Scientist: The target is a KANL3/Tex30 alpha/beta hydrolase-like domain-containing protein from Micrococcales, and the binder is a 92-residue minibinder.
Target sequence: MAAAAVAGGMPAAGLLYLGYPLHSPGKPERLKDAHLDAIALPQRFLQGTNDPFQSGDLLDRLVERLPDARVDWVAGGDHSFLVAKGDRDQERVAEALGPRIAALLR
Starting binder, the first baseline: DDDAKVWIPPNFFPIMKRFNRALAKSLAKALGMSISSVEEDDDNVLYIRLKDDDGNTLYLAARSDDDDDYGPVSEIYFNPNGKRIPIDFFNQ

Here is the predicted structure of the unmutated complex.
């Protein structure tokens, strides 16, 4: 069980955030990240580059600070991973993210 | 804060439940696994078990929340040893 999971690239346990709300829109000076430092598990962030709940390099800096964290940026995606001229069907958007998440969890 | 509510779509929880189910199905396919069970609790958490033909399991607890203090969030706790991890783990 554990050996097969490691060979497959999956961590033993961890967290995946789908659009982490690092700050309220328009309030980048008030970060909501204090509780993340207490989490010893791997933390994986999937985030849209146009997500208003993050700004600039704030999420990148958070990920660099945490002991086992990675972020995958969805180009053009908003908080729901919708891209302006992309598919607007939430289920099809979610289906397209599976392979990305499989890679991110490794 | 009222500012976070401007970004929350109507019917957030039903939409995110369908999103999380579709995501789990796609993730299972990408991992060479299939969904073996889906359970939902009273707190809008989906407990999804994936398995493959070799006996490997991946347990997902998919939580969606629009907490006024933290804004809308969707989180998936994943555990490759197949154990369901209690949701209150996040409140340690």
């Amino acid at each position: 069980m554990a050996a097969a999971a490691v060979a497959g690239g999956m961590p033993a346990a961890g967290l995946l955030y789908l659009g982490y709300p690092l700050h309220s829109p328009g309030k980048p000076e008030r970060l909501k990240d204090a509780h993340l430092d207490a989490i010893a598990l791997p933390q994986r962030f999937l985030q849209g580059t146009n997500d208003p709940f993050q700004s600039g390099d704030l999420l990148d800096r958070l990920v660099e600070r945490l002991p086992d964290a990675r972020v995958d940026w969805v180009a053009g995606g908003d908080h729901s991973f919708l891209v302006a001229k992309g598919d607007r069907d939430q289920e099809r958007v979610a289906e397209a993210l599976g392979p990305r998440i499989a890679a991110l969890l490794r | 804060d009222d500012d976070a509510k401007v970004w929350i779509p109507p019917n957030f929880f039903p939409i995110m439940k369908r999103f999380n189910r579709a995501l789990a199905k796609s993730l299972a396919k990408a991992l060479g696994m299939s969904i073996s069970s889906v359970e939902e609790d009273d707190d809008n958490v989906l407990y999804i078990r994936l398995k493959d033909d070799d006996g490997n399991t991946l347990y997902l607890a998919a939580r969606s929340d629009d907490d006024d203090d933290y804004g809308p969030v969707s989180e998936i706790y994943f555990n490759p040893n197949g154990k369901r991890i209690p949701i209150d783990f996040f409140n340690q």
The structures here are computed models, and the outcomes are likewise predictions of interface quality that no experiment has tested. How would Ala22Tyr, on the binder's first helix, change the interaction with the target?

Colleague: It likely wouldn't change it; the mutant is predicted to bind about as well as the baseline. Ala22 rests against the target's Glu91, and Tyr22 does the same. The pose shifts a little, and the binder's Leu23 loses its contact with the target's Leu18. My inference is that the added ring finds little new to hold, so size alone earns nothing here. The baseline keeps Ala22.

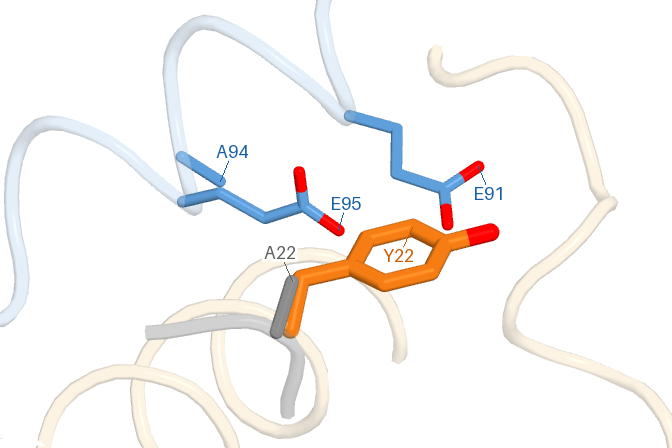
Ala22Tyr in close-up, with the old side chain in gray, the new one in orange and target residues Glu91, Ala94 and Glu95 in blue. The close-ups each come from a single predicted structure, whose polar contacts are dashed; some don't hold up in repeat predictions, and the text doesn't count them.

Scientist: Does binding survive Asp69Glu + Glu75Phe intact? The first edit is in a loop, the second on strand 4.

Colleague: Yes, intact, as far as the predictions can tell. Asp69 has only a faint contact with the target's Lys32, whereas Glu69 gains a salt bridge with Arg30 and a hydrogen bond from its own backbone to Ser24. At position 75, both Glu and Phe lie against the target's Tyr17. The new polar contacts bring no predicted gain, perhaps because they sit in flexible, water-exposed surroundings. With two edits made together, a small benefit from one could also hide a small cost from the other. Neither is carried forward.

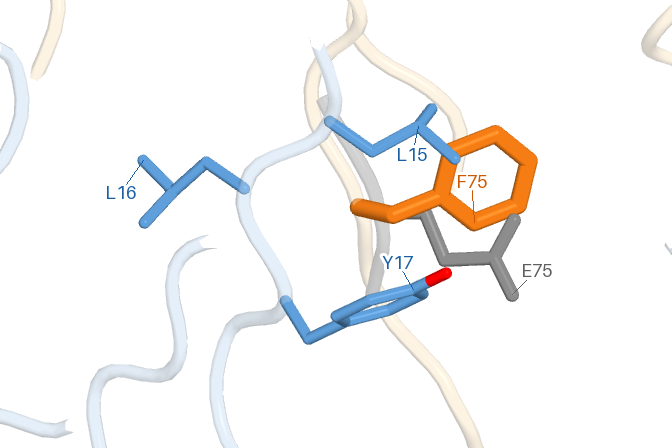
Glu75Phe in close-up, with target residues Leu15, Leu16 and Tyr17.

Scientist: Hypothetically, would Phe19Met, on the helix, make this binder worse at binding the target or better?

Colleague: Worse, by a plain margin in the predictions. Phe19 reaches four target residues: Phe81, Gln90, Ala94 and Leu97. Met19 keeps only Ala94, and the neighboring Leu23 lets go of the target's Leu18. Some contacts appear elsewhere, with Glu75 meeting the target's Met1 and Ala2, but they don't make up for it. Met is greasy too, so the likely loss is the broad, rigid aromatic ring. Phe19 stays.

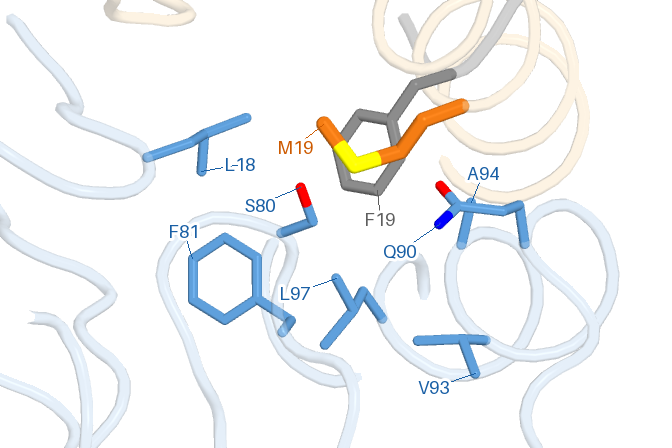
Phe19Met in close-up, with target residues including Leu18, Phe81, Gln90, Ala94 and Leu97.

Scientist: Does Arg18Leu improve binding to the target? That is one turn before Ala22 on the helix.

Colleague: No, it's predicted to be roughly neutral. Arg18 forms a salt bridge with the target's Glu91, and Leu18 has no steady contact with the target at all. Losing an opposite-charge pair at no visible cost suggests that this one contributes little, as often happens where water competes for the charges. The baseline still has Arg18.

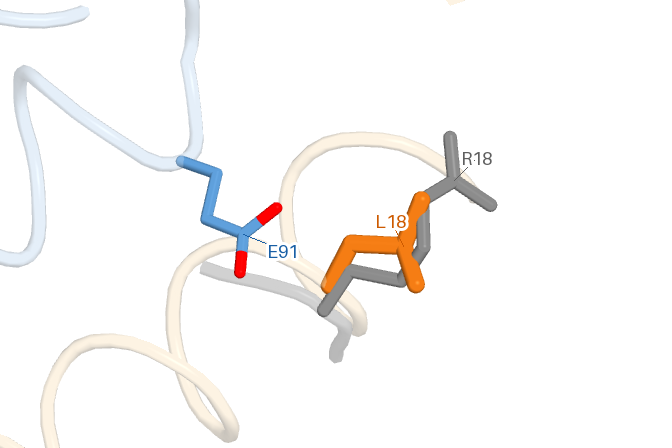
Arg18Leu in close-up, with target residue Glu91.

Scientist: How would Leu23Phe, also on the helix, change the interaction with the target?

Colleague: It would weaken it, according to the model. Leu23 sits among the target's Leu18, Ala94, Leu97 and Ile101, and Phe23 holds on to Ile101 alone. The surroundings are greasy, so polarity isn't the problem. More likely the ring is too big for the space. Leu23 remains in the baseline.

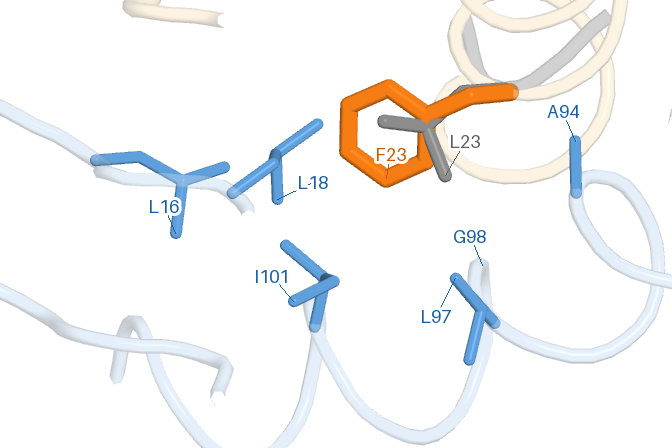
Leu23Phe in close-up, with target residues including Leu18, Ala94, Leu97 and Ile101.

Scientist: Does binding survive Leu27Asn + Tyr77His intact? One is on the helix, the other on strand 4.

Colleague: No, it weakens, and the predicted drop is large. Leu27 packs against the target's Ile101 and Ala102. Asn27 replaces that with a side-chain hydrogen bond to the backbone of Ala102. On the strand, Tyr77 touches Leu15 and Leu41, while His77 keeps only Leu15. Both edits put a more polar group against greasy target residues, which probably hurts, but the pair can't tell us how much each one costs. Both are dropped.

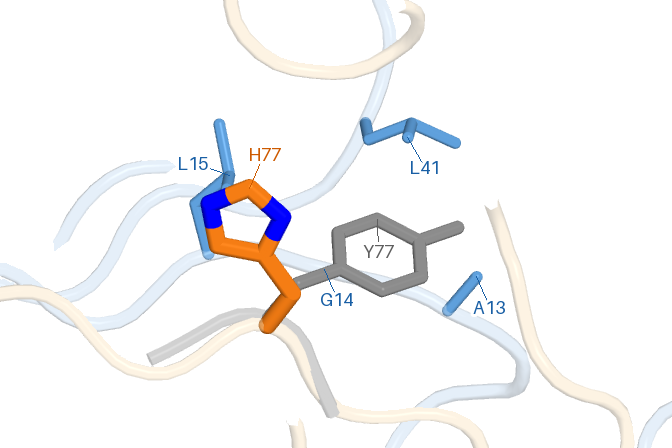
Tyr77His in close-up, with target residues Ala13, Gly14, Leu15 and Leu41.

Scientist: Hypothetically, would Ser26Arg, on the helix, make this binder worse at binding the target or better?

Colleague: Much worse, by prediction. The Ser26 side chain hydrogen-bonds to the target's backbone at Glu95 and Gly98, and it also packs on Glu95. Arg26 can't be placed with any confidence, so none of those contacts can be counted on. A long, charged side chain probably doesn't fit where a tiny one sits so close to the target. Ser26 stays.

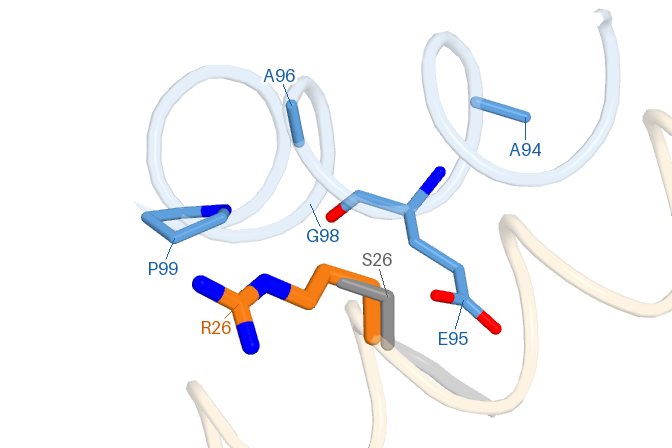
Ser26Arg in close-up, with target residues including Ala94, Glu95, Gly98 and Pro99.

Scientist: Does Leu23Val improve binding to the target?

Colleague: Yes, the predictions plainly favor it. Val23 keeps the target's Leu18 and Ala94 but gives up Leu97 and Ile101. The pose shifts, bringing the binder's Ala30 onto Gly98 while Ala22 loses Glu91. The contact list gets no longer, so the gain may come from a smaller greasy side chain letting the helix settle better. That agrees with the bulkier Phe failing here. Val23 joins the baseline.

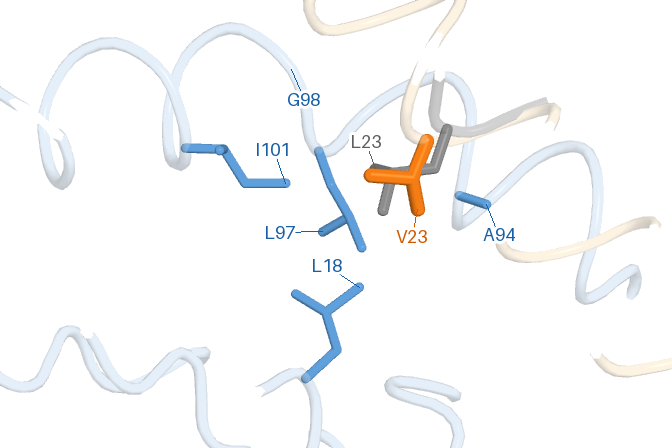
Leu23Val in close-up, with target residues Leu18, Ala94, Leu97, Gly98 and Ile101.

Scientist: How would Arg18Glu + Ser26Val, both on the helix, change the interaction with the target?

Colleague: It would weaken it badly, the model says. Arg18 lies against the target's Glu91, but Glu18 touches Gln90 instead. Val26 still packs on Glu95 and now Gly98, yet it cannot make Ser26's hydrogen bonds to the backbone there. The pose moves as well, and Ala30 loses both Gly98 and Pro99. The missing hydrogen bonds are a likely cause, and so is a negative charge placed near Glu91; the two can't be separated here. The baseline keeps Arg18 and Ser26.

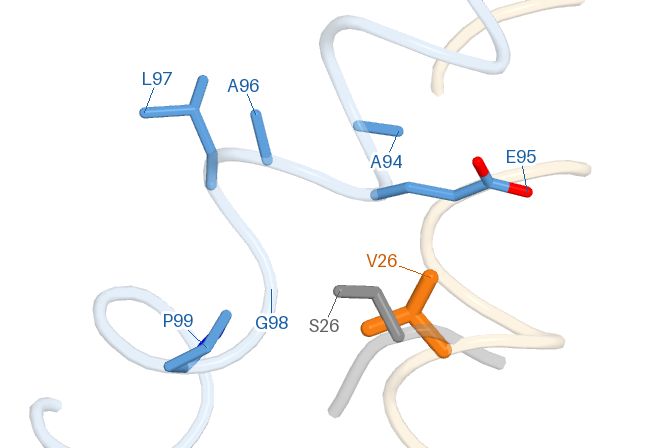
Ser26Val in close-up, with target residues including Ala94, Glu95, Gly98 and Pro99.

Scientist: Does binding survive Glu75Lys, on strand 4, intact?

Colleague: Yes, and it is predicted to improve by a plain margin. The contacts don't explain why: Glu75 packs on the target's Tyr17, and Lys75 does too. What clearly changes is the charge, from negative to positive, but no new salt bridge shows up to account for the gain. Lys75 is carried forward alongside Val23.

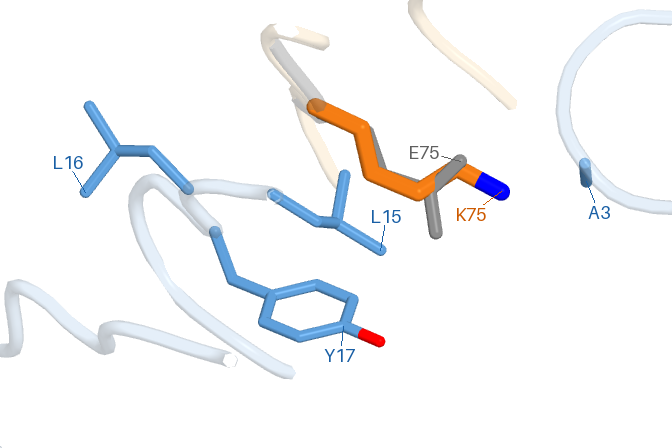
Glu75Lys in close-up, with target residues Ala3, Leu15, Leu16 and Tyr17.

Scientist: Hypothetically, would Ala22Leu make this binder worse at binding the target or better?

Colleague: Neither better nor worse, in the predictions. In this baseline Ala22 only grazes Glu91, Ala94 and Glu95. Leu22 packs on all three, and Arg18 regains its salt bridge with Glu91. Extra contact still buys nothing, much as with Tyr. The spot is probably at the rim, where added grease counts for little. Ala22 stays.

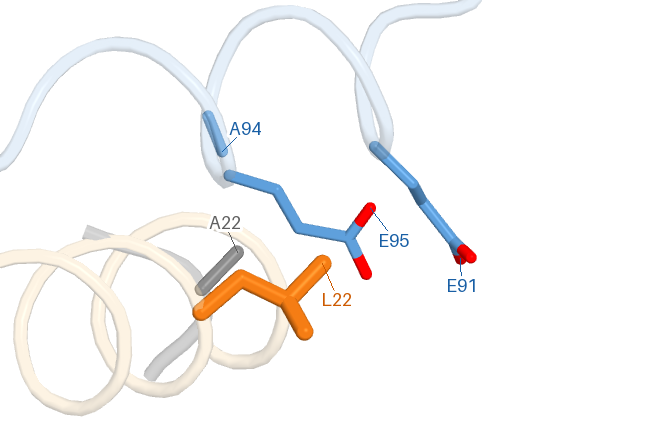
Ala22Leu in close-up, with target residues Glu91, Ala94 and Glu95.

Scientist: Does Lys75Pro improve binding to the target?

Colleague: No, it makes predicted binding far worse. Pro75 still touches Tyr17, so the damage shows up elsewhere. The pose shifts, Ala30 loses Gly98, Asp67 loses its salt bridge with the target's Lys32, and Tyr70 loses His23. Proline is rigid and has no backbone NH to offer, so it probably disturbs the strand itself. Lys75 remains.

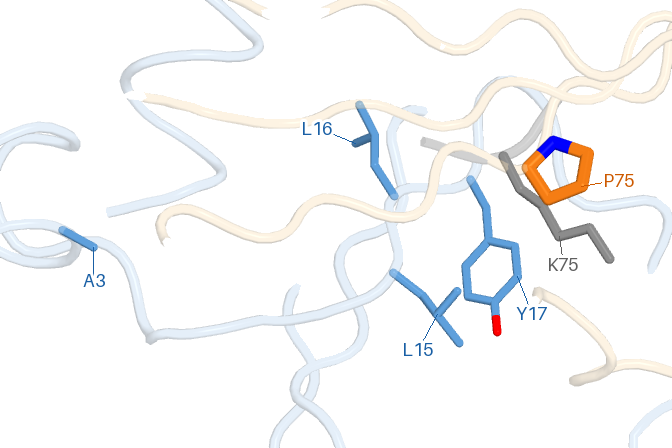
Lys75Pro in close-up, with target residues Ala3, Leu15, Leu16 and Tyr17.

Scientist: How would Leu27Phe, on the helix, change the interaction with the target?

Colleague: It would weaken it, by prediction. Leu27 packs on Ile101 and Ala102; Phe27 keeps both and adds Leu105. More contact with a worse result suggests the larger ring is a strained fit. Leu27 stays in the baseline.

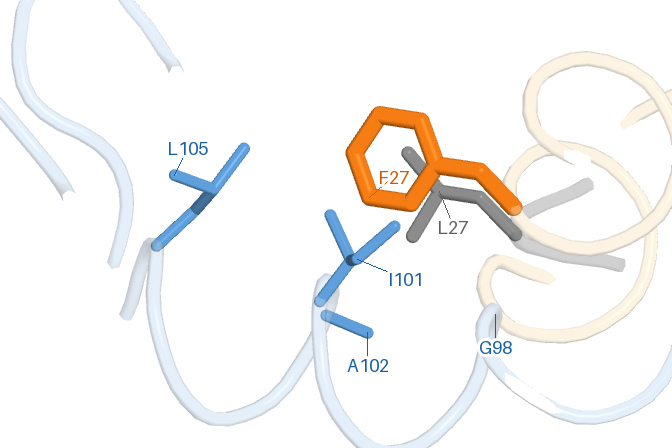
Leu27Phe in close-up, with target residues Gly98, Ile101, Ala102 and Leu105.

Scientist: Does binding survive Asn79Asp, near the end of strand 4, intact?

Colleague: Yes, intact, the model suggests. Asn79 brushes Pro11, Ala12 and Ala13, while Asp79 settles on Ala13. Leu58 and Pro80 pick up contacts with Met10 and Pro11, but Lys75 loses Tyr17. These small trades seem to cancel out. Asn79 is kept.

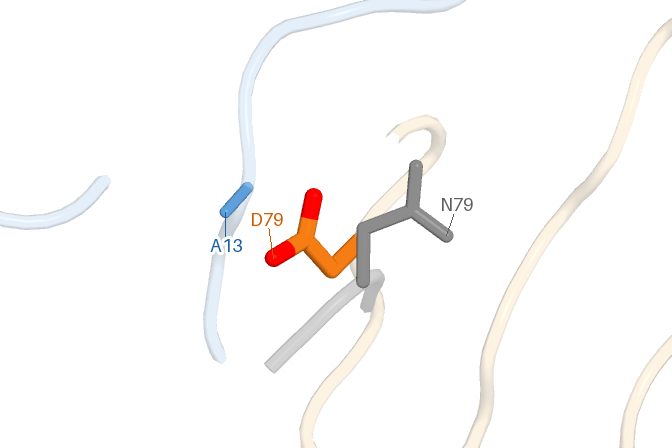
Asn79Asp in close-up, with target residue Ala13.

Scientist: Hypothetically, would Ala30Pro, on the helix, make this binder worse at binding the target or better?

Colleague: Worse, on the predictions. Ala30 sits on Gly98 and Pro99; Pro30 keeps Pro99 and swaps Gly98 for Ala102. Ser26 also loses its hydrogen bond to the backbone of Glu95. A few contacts are gained elsewhere, but proline generally suits the inside of a helix poorly, and that may be what upsets the neighbors. Ala30 stays.

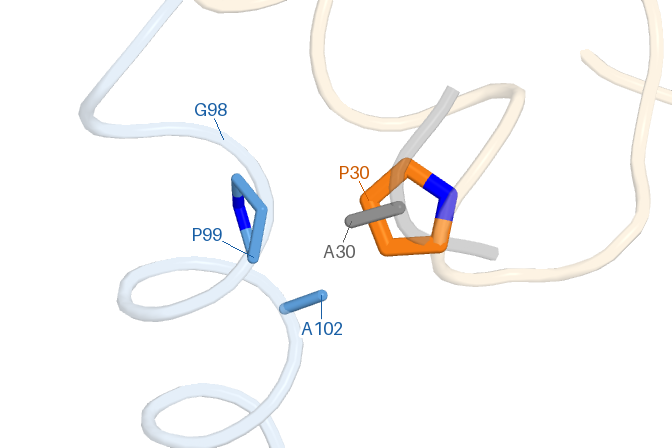
Ala30Pro in close-up, with target residues Gly98, Pro99 and Ala102.

Scientist: Does Leu31Gln + Phe90Val improve binding to the target? The first is on the helix, the second in a loop near the binder's end.

Colleague: Yes, plainly, in the predictions, though the contacts at the edited positions don't explain it. Leu31 and Gln31 both barely meet the target's Ala102. Phe90 packs on Ala13, Gly14, Pro42, Arg44 and Leu105 and pairs with Leu105 backbone to backbone; Val90 has no steady contact. Elsewhere, Asp2 gains a backbone hydrogen bond to Lys27, Val6 reaches Phe53 and Asn79 reaches Ala12, while Tyr70 loses His23. Neither edit can be credited alone. Both are carried forward.

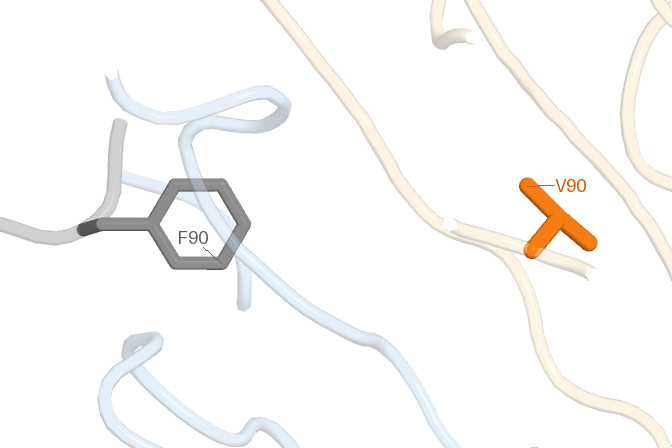
Phe90Val in close-up, with the old binder laid onto the new pose and no target residue close enough to be drawn.

Scientist: Which design ends up as the overall best?

Colleague: The last baseline, with Leu23Val, Glu75Lys, Leu31Gln and Phe90Val. It is predicted to be far better than the start.
Final binder: DDDAKVWIPPNFFPIMKRFNRAVAKSLAKAQGMSISSVEEDDDNVLYIRLKDDDGNTLYLAARSDDDDDYGPVSKIYFNPNGKRIPIDFVNQ

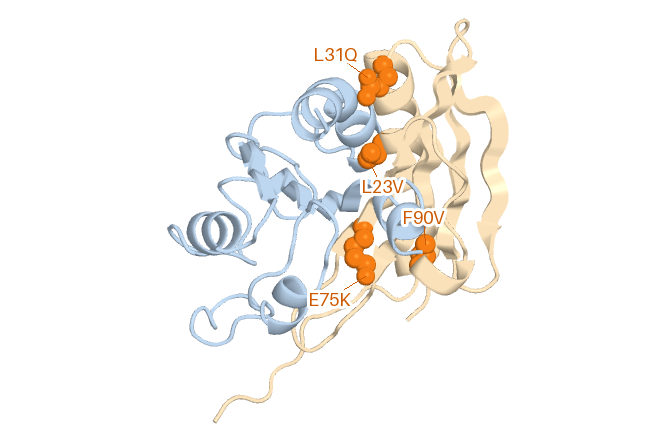
The whole final complex, with the target in pale blue, the binder in pale orange and the side chains that differ from the start as orange spheres.

Scientist: So what does this target want from a binder?

Colleague: The predictions favor a helix and a strand working together. On the helix, position 19 wants a broad aromatic against Phe81, Gln90 and Ala94. Position 23 wants something small and greasy: Val over Leu, and Leu over Phe. Position 26 wants Ser, whose side chain bonds to the backbone at Glu95 and Gly98; Arg fails badly, and so does Val, though that came with Arg18Glu. Position 27 wants Leu: Phe is worse, and Asn fell hard alongside Tyr77His. Ala suits position 30 better than Pro.

On strand 4, the backbones of Ser74, Ile76 and Phe78 pair with the target's Leu18, Leu16 and Gly14, so proline is best kept out, as position 75 shows. Lys is favored there, for reasons the contacts leave open. Positions 22 and 79 tolerate the changes tried, and Arg18 can become Leu at no predicted cost. The gain from Gln31 and Val90 belongs to the pair until each is tested alone. Above all, avoid bulk or charge where the helix sits close, and don't assume that more contacts mean better predicted binding.